Q: How does an antibody grip a largely helical surface where charged glutamates and arginines lie among greasy leucines? That is the problem posed by this bacterial DUF4258 domain-containing protein.

Target: MVHRFTEHALRVLEERNILREWVELTIAEPDYEETKPDGTRHYIRSIEAYGSRYLRVVVNERSEPPKIVTVFFDRRVSRRSR

Starting antibody Fv: VH: EVQLQQSGAELVRPGASVKLSCTTSGFDITDFMIHWVKQRPEQGLEWIGRLFANIGTAKYDPKFQGKATITVDTSSNTAYLHLSSLTSEDTAVYYCDGQVLFSPMDYWGPGTSVTVSS VL: DIVMTQSPSSLTVTTGEKVTMTCKSSQSLLLSGLKKNYLTWYQQKPGQSPKLLIYWASTRYSGVPDRFTGSGSGTDFTLSISGVQAEDLAVYYCQNTLGWGGTFGAGTKLELK

The predicted pose of the binder on its target:
Amino acid sequence: MVHRFTEHALRVLEERNILREWVELTIAEPDYEETKPDGTRHYIRSIEAYGSRYLRVVVNERSEPPKIVTVFFDRRVSRRSR
Amino acid sequence: EVQLQQSGAELVRPGASVKLSCTTSGFDITDFMIHWVKQRPEQGLEWIGRLFANIGTAKYDPKFQGKATITVDTSSNTAYLHLSSLTSEDTAVYYCDGQVLFSPMDYWGPGTSVTVSS
Amino acid sequence: DIVMTQSPSSLTVTTGEKVTMTCKSSQSLLLSGLKKNYLTWYQQKPGQSPKLLIYWASTRYSGVPDRFTGSGSGTDFTLSISGVQAEDLAVYYCQNTLGWGGTFGAGTKLELK
């Protein structure tokens, strides 16, 4: 699957040292998926290699190819998930 | 057809600096992650660092911190490798390798020979 | 900080023979959730730039003959060439491709008798 990255997504990847394989894992094998009213698709996955924190990958799937808009570790998911 | 072109051979003195170029054609450089790779005569490949060309940021192997600086001019589709304080250990061929993110697409430049001689 | 160790450092064979070389990493390159090993093989013929040969440990790049086979998982990887041909004279490098870049092994030089 081919994805592009926004400038913002690349800056976050760089600044937060988010690894390529964590993003690929989250998109391919998410724990949770959501479609938001703005049309973005959110993929959410626990990353065992980083303390089982939840990574959220936000994708604009209307673009061709799909575009990763942002990525971040979402502390809200760990508070909601049981 | 995607190609990477590299600047010509350099003969330089110890202590000088050199700036090598890698120009993409057939593809916008902003879609690439550009790697720079060093190969000393009859030696193996050493990863220097890589550039996210779209945002112009680079990260380096610790061995090359302070030695190498990677930059880009997206308007000319050209990435650069700057090497400072040259010594005989810097005599090598320097390759650029363009990879499209989340794609198996991988393109190598022909290499630029740098010779550091006193 | 991942160290890649290739062996042997060189091989001399005749055309038609099967060749096997290994690459070991100091840490696992397996992403178990995807069952994907972030290990790449390159071929560098004399006087040429490296070329991508195999990615994800076992996937041949476009145009690579099927006599080239990558295998292994985790920390131990193998490149095999069945029926070596004269154009296979090269140095073969493995690379850790976890993250956004990574280290190379020292290479295995393939020579023909």

A: It has to balance charge pairing with nonpolar contact. None of these binders has been made or assayed; all structures and outcomes are predictions. HC and LC mark the antibody's heavy and light chains, each numbered sequentially, and residues without either label are the target's. Each trial is compared with the parent, the best design so far.

Q: Is the predicted effect of HC F52A on affinity enhancing, neutral or detrimental?

A: Strongly detrimental. HC Phe52, in CDR-H2, rests against Leu10 and Glu14. With alanine, no reliable binding arrangement emerges, suggesting that the ring supplies important contact surface.

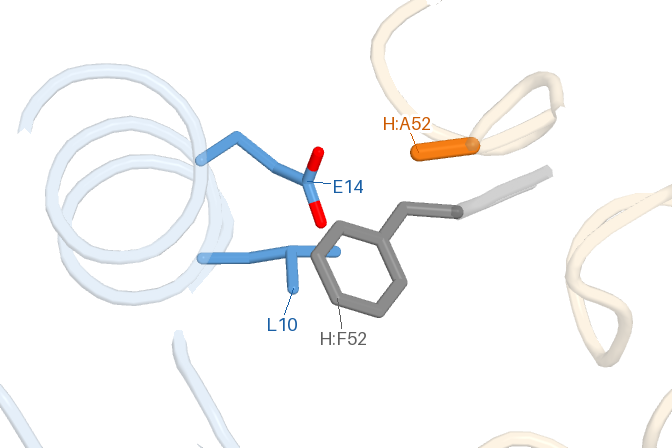
HC F52A beside Leu10 and Glu14, with the old side chain gray, the new one orange and target residues blue. Only one of the repeated predictions is pictured each time, with dashes for its possible hydrogen bonds; the discussion ignores those that don't recur across predictions.

Q: What would you expect LC L34N to do to binding?

A: Probably weaken it greatly. LC Leu34, in CDR-L1, lies against Glu24 and Leu25. Polar asparagine only grazes Leu25, apparently giving up a nonpolar fit.

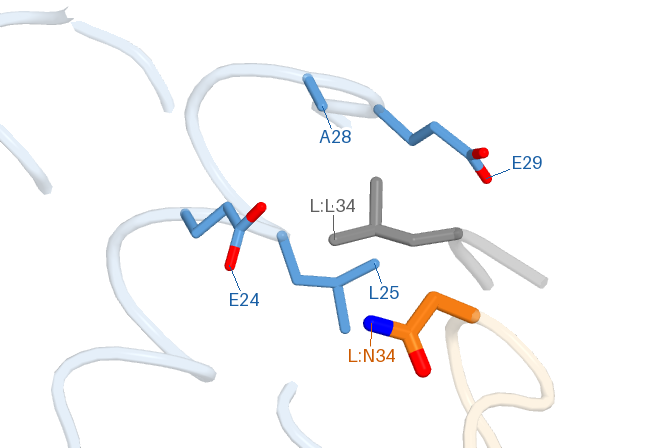
LC L34N with Glu24, Leu25, Ala28 and Glu29.

Q: Is the LC L98N variant predicted to bind more weakly than the parent, or more strongly?

A: More weakly. LC Leu98, in CDR-L3, leans on Glu21, which asparagine hardly reaches. LC Tyr38 also loses its packing against Glu24, so the cost may spread beyond the swap.

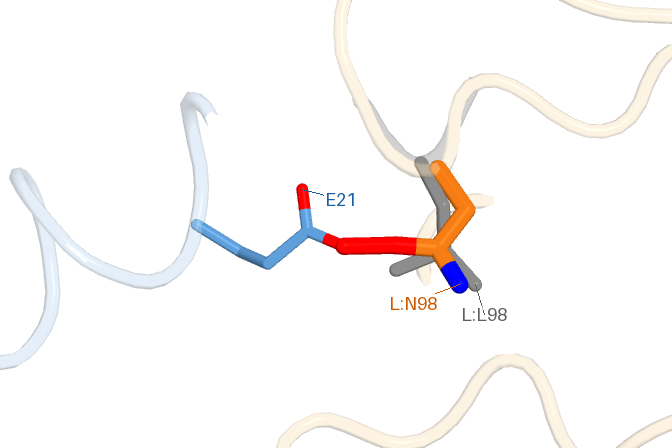
LC L98N beside Glu21.

Q: Where does LC G99I belong: stronger binder, weaker binder or no change?

A: A much weaker binder, by prediction. LC Gly99, in CDR-L3, makes backbone hydrogen bonds with Arg20 and Glu21. Isoleucine leaves no dependable complex, perhaps because its branched side chain prevents that close approach.

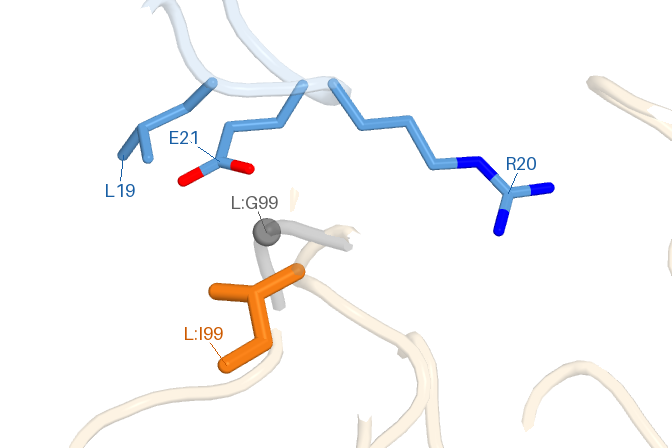
LC G99I with Leu19, Arg20 and Glu21.

Q: How would you classify the effect of LC L34S on affinity?

A: Detrimental, as modelled. Serine skims Leu25 where leucine meets both Glu24 and Leu25, and LC Tyr38 loses its hold on Glu24. A new contact between LC Leu98 and Leu19 evidently cannot compensate.

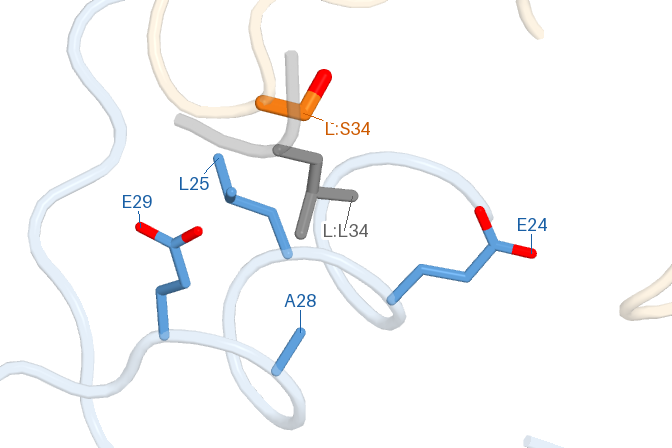
LC L34S with Glu24, Leu25, Ala28 and Glu29.

Q: What do you expect LC W100M to do to binding, if anything?

A: Probably weaken it. LC Trp100, in CDR-L3, covers Leu13, Leu19 and Arg20 and hydrogen-bonds to the Ile18 backbone. Methionine, lacking the broad ring and its NH donor, keeps no lasting contact. HC Leu101 also leaves Phe5, and LC Tyr38 loses packing against Glu24.

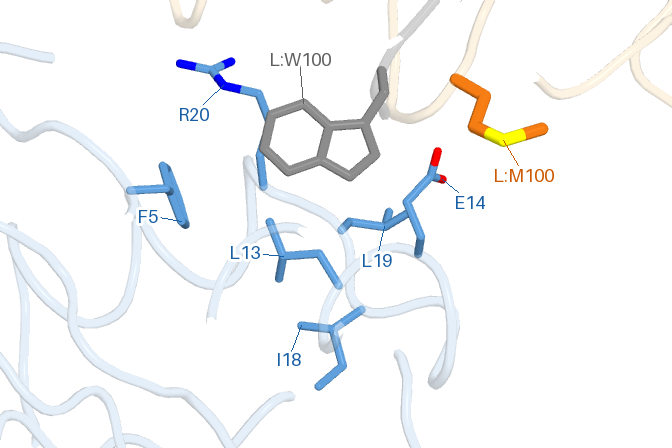
LC W100M with Leu13, Ile18, Leu19 and Arg20.

Q: Would HC N54L bind more weakly than the parent, or more strongly?

A: More strongly, the prediction says. HC Asn54, in CDR-H2, touches Leu10; leucine reaches Glu7 too, plausibly extending the nonpolar contact along the helix. HC Asp31 gains packing against Arg4, while HC Thr57 loses packing against Glu14. This becomes the parent.

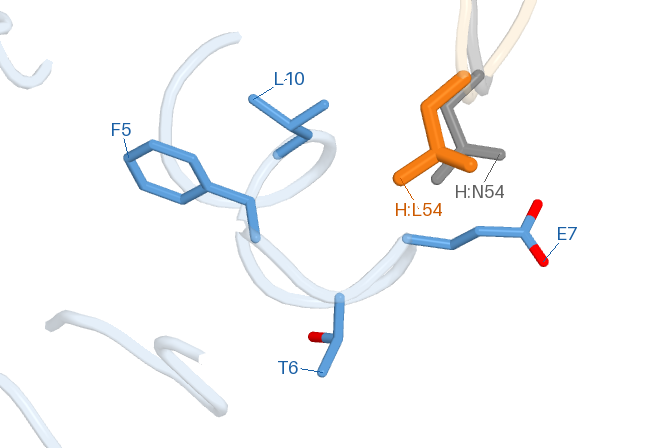
HC N54L with Phe5, Thr6, Glu7 and Leu10.

Q: Sort HC R50S, I55W and K59F, taken together: stronger binder, weaker binder or no change?

A: A far weaker predicted binder. In the parent's CDR-H2, HC Arg50 forms a salt bridge with Glu14, HC Lys59 lies against it, and HC Ile55 meets Glu7, Leu10 and Arg11. The variant cannot be placed with confidence. Lost positive charge or added bulk could be responsible, but no swap is isolated.

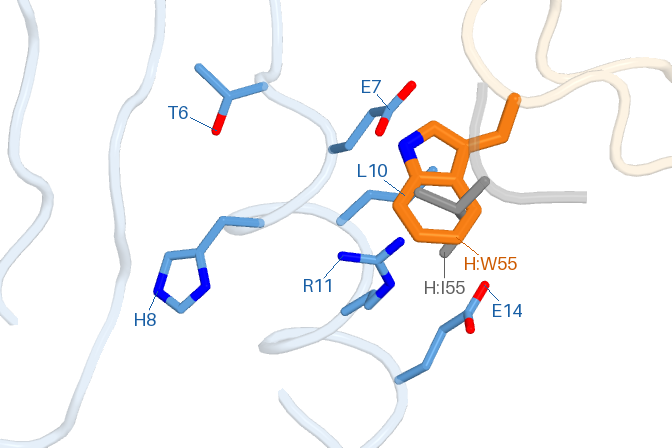
HC I55W with Glu7, Leu10, Arg11 and Glu14.

Q: Is the combination of HC T57S, HC F102R and LC L34I enhancing, neutral or detrimental?

A: Detrimental to computed affinity. HC Phe102, in CDR-H3, nestles among residues including Phe5, Arg20, Val23 and Ile68. Arginine touches only Met1, Val2 and His3, perhaps because its charge suits that greasy patch poorly. HC Ser57 keeps the Glu14 hydrogen bond, and LC Ile34 trades Glu24 for Glu21 and Trp22. The blame cannot be apportioned here.

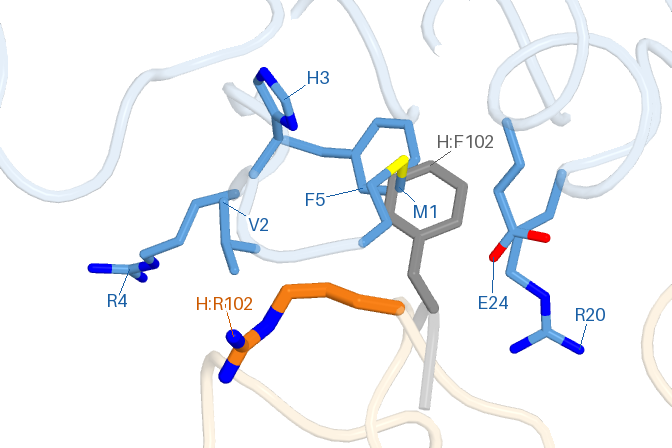
HC F102R with Met1, Val2, His3, Phe5 and Arg20.

Q: What is HC R50N expected to do to binding?

A: Probably weaken it. Short, neutral asparagine loses this CDR-H2 salt bridge to Glu14. HC Lys59 forms one instead, but the hydrogen bonds from HC Thr57 to Glu14 and LC Tyr38 to Glu24 disappear.

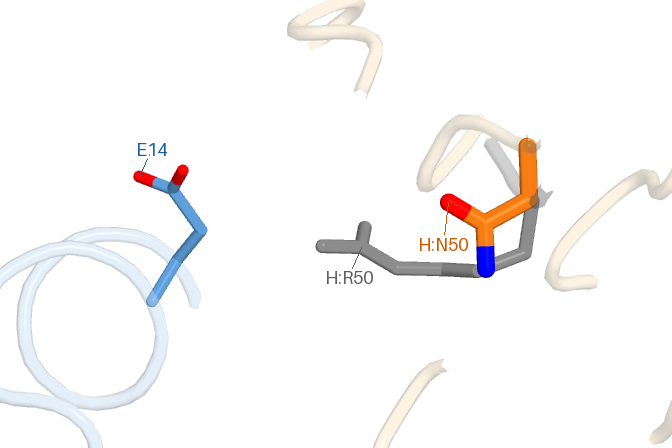
HC R50N beside Glu14.

Q: Would HC I55Q be a weaker or stronger binder than the parent?

A: Far weaker, as modelled. HC Ile55 sits against Glu7, Leu10 and Arg11, whereas glutamine yields no trustworthy complex. Despite the charges nearby, this spot seems to favor a hydrocarbon side chain.

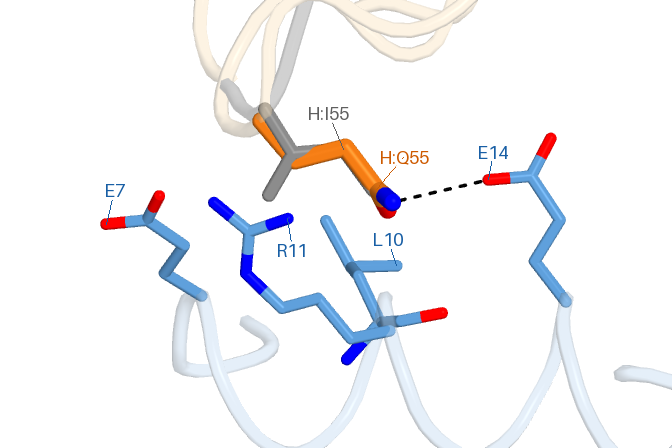
HC I55Q with Glu7, Leu10, Arg11 and Glu14.

Q: Which bin takes LC L34I alone: stronger, weaker or no change?

A: Weaker, by prediction. Isoleucine keeps Leu25 but shifts from Glu24 to Glu21, and LC Trp100 loses Leu19. Since leucine's own isomer falls short, shape appears to matter alongside greasiness.

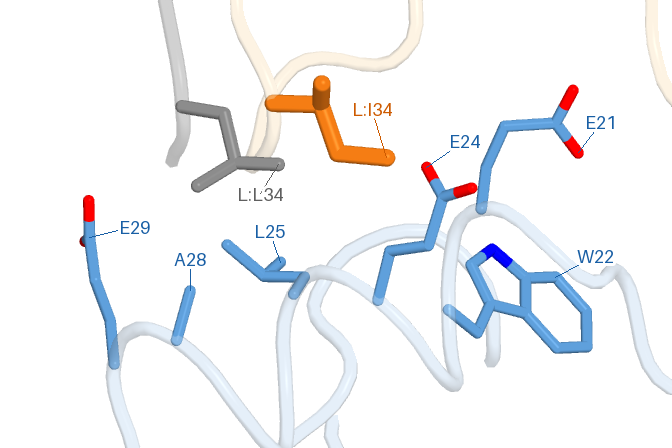
LC L34I with Glu21, Trp22, Glu24 and Leu25.

Q: How would you classify HC I55Y?

A: Severely detrimental to predicted affinity. Tyrosine keeps Leu10 and Arg11 and hydrogen-bonds to Glu14, but loses Glu7, while HC Thr57 loses its own Glu14 bond. CDR-H3 contacts with Arg20 also rearrange, so the large ring may shift the whole fit.

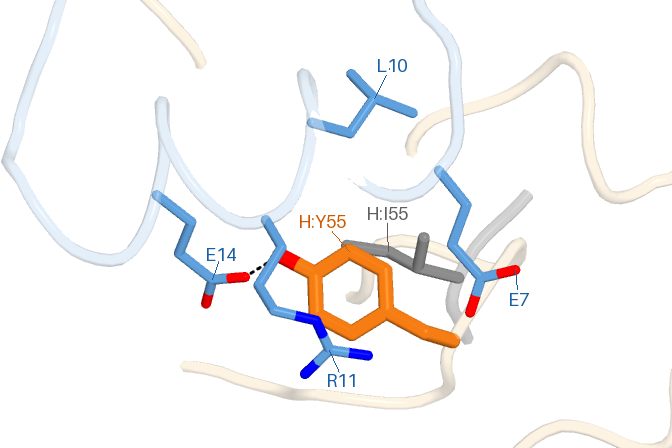
HC I55Y with Glu7, Leu10, Arg11 and Glu14.

Q: What would you expect HC V100Y to do to binding?

A: Probably strengthen it. HC Val100, in CDR-H3, only brushes Arg4. The longer tyrosine settles against it, plausibly because aromatic rings pair well with arginine, and HC Phe52 gains Leu13. The swap joins HC N54L in the parent.

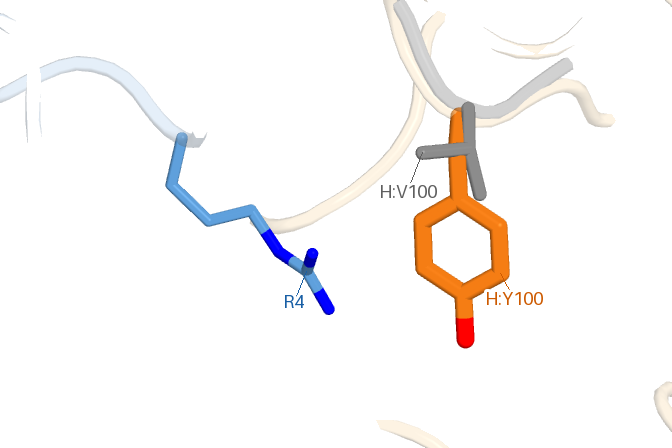
HC V100Y beside Arg4.

Q: Would LC K36R bind more weakly than the parent, or more strongly?

A: Probably neither; the predictions are roughly equal. In this parent, HC and LC otherwise unchanged, LC Lys36 of CDR-L1 scarcely reaches Glu24, while arginine forms a salt bridge with it. The contacts do not explain why that brings no gain. Lysine stays.

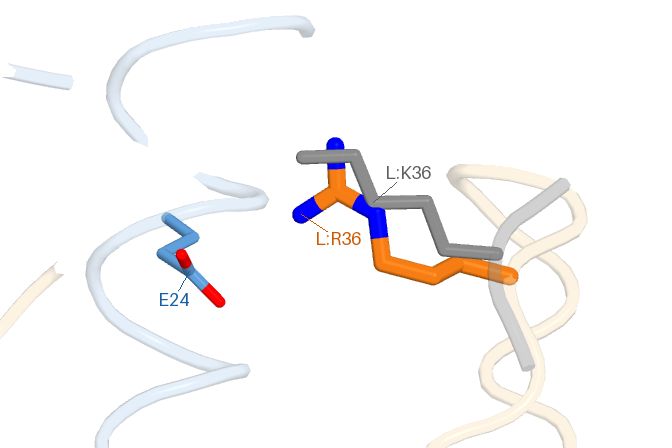
LC K36R beside Glu24.

Q: Sort HC M33L, T57S and F102L together: stronger binder, weaker binder or no change?

A: A stronger binder, as computed. In CDR-H1, HC Met33 grazes Arg20, while its replacement has no persistent contact. HC Ser57 keeps the Glu14 hydrogen bond and adds packing there. HC Leu102 gives up Met1 and Ile68 but retains His3, Phe5, Arg20, Val23 and Glu24, and HC Tyr100 gains Val2. No single swap can claim the credit, and all three are carried forward.

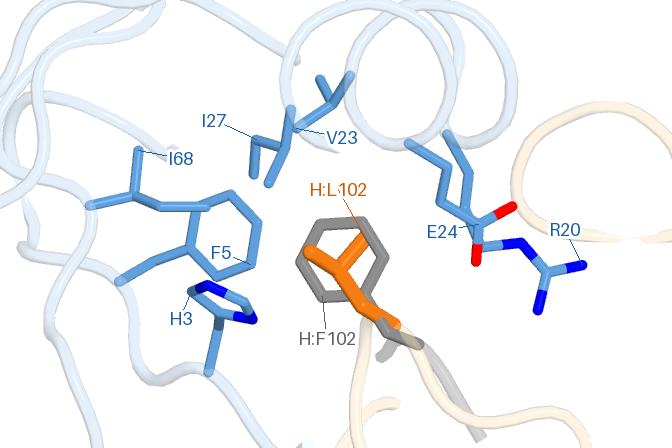
HC F102L with His3, Phe5, Arg20, Val23, Glu24 and Ile68.

Q: Is HC I55P enhancing, neutral or detrimental?

A: Detrimental to modelled affinity. Proline keeps Leu10 and Arg11 but misses Glu7, and HC Leu101 loses Leu10. Its shorter reach or constrained backbone may be the reason, and isoleucine stays.

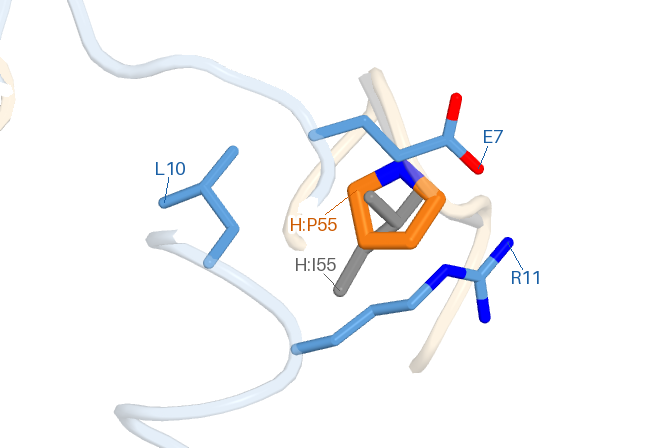
HC I55P with Glu7, Leu10 and Arg11.

Q: Which design comes out best overall?

A: The one carrying HC M33L, N54L, T57S, V100Y and F102L, with the LC unchanged. It is predicted to be far better than the start, with a confidently modelled interface.

Final design: VH: EVQLQQSGAELVRPGASVKLSCTTSGFDITDFLIHWVKQRPEQGLEWIGRLFALIGSAKYDPKFQGKATITVDTSSNTAYLHLSSLTSEDTAVYYCDGQYLLSPMDYWGPGTSVTVSS VL: DIVMTQSPSSLTVTTGEKVTMTCKSSQSLLLSGLKKNYLTWYQQKPGQSPKLLIYWASTRYSGVPDRFTGSGSGTDFTLSISGVQAEDLAVYYCQNTLGWGGTFGAGTKLELK

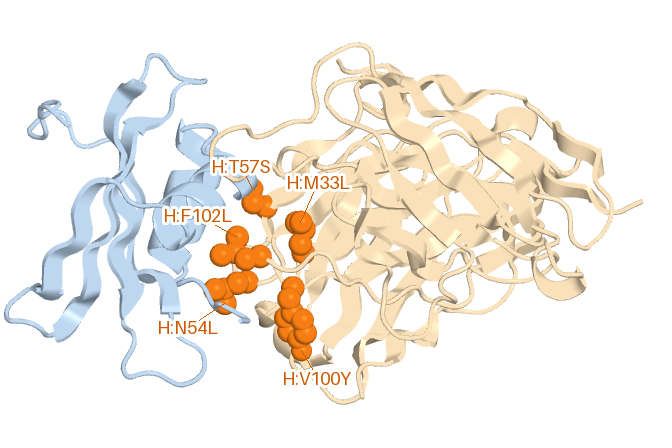
The whole final complex, with the target pale blue, the binder pale orange and side chains that differ from the start as orange spheres.

Q: So what does this target want from a binder?

A: Around Leu10, the predictions favor a nonpolar CDR-H2 face made of HC Phe52, HC Leu54 and HC Ile55, the last preferred over glutamine, tyrosine and proline. Beside it, Glu14 is served by positive charge from HC Arg50 and HC Lys59 and a hydroxyl at HC position 57.

In CDR-H3, they favor tyrosine at HC position 100, near the target's N-terminus, and a hydrophobic residue at HC position 102 against Phe5 and Val23, though that position changes only alongside others. On the LC, they favor Leu34 against the target's Glu24 and Leu25, and in CDR-L3, LC Leu98 against Glu21, LC Gly99 for close backbone bonding and LC Trp100 for its ring and hydrogen bond.

They argue against making these nonpolar contacts polar, removing the rings of HC Phe52 or LC Trp100, or crowding LC Gly99. An extra hydrogen bond or salt bridge does not by itself promise better predicted binding.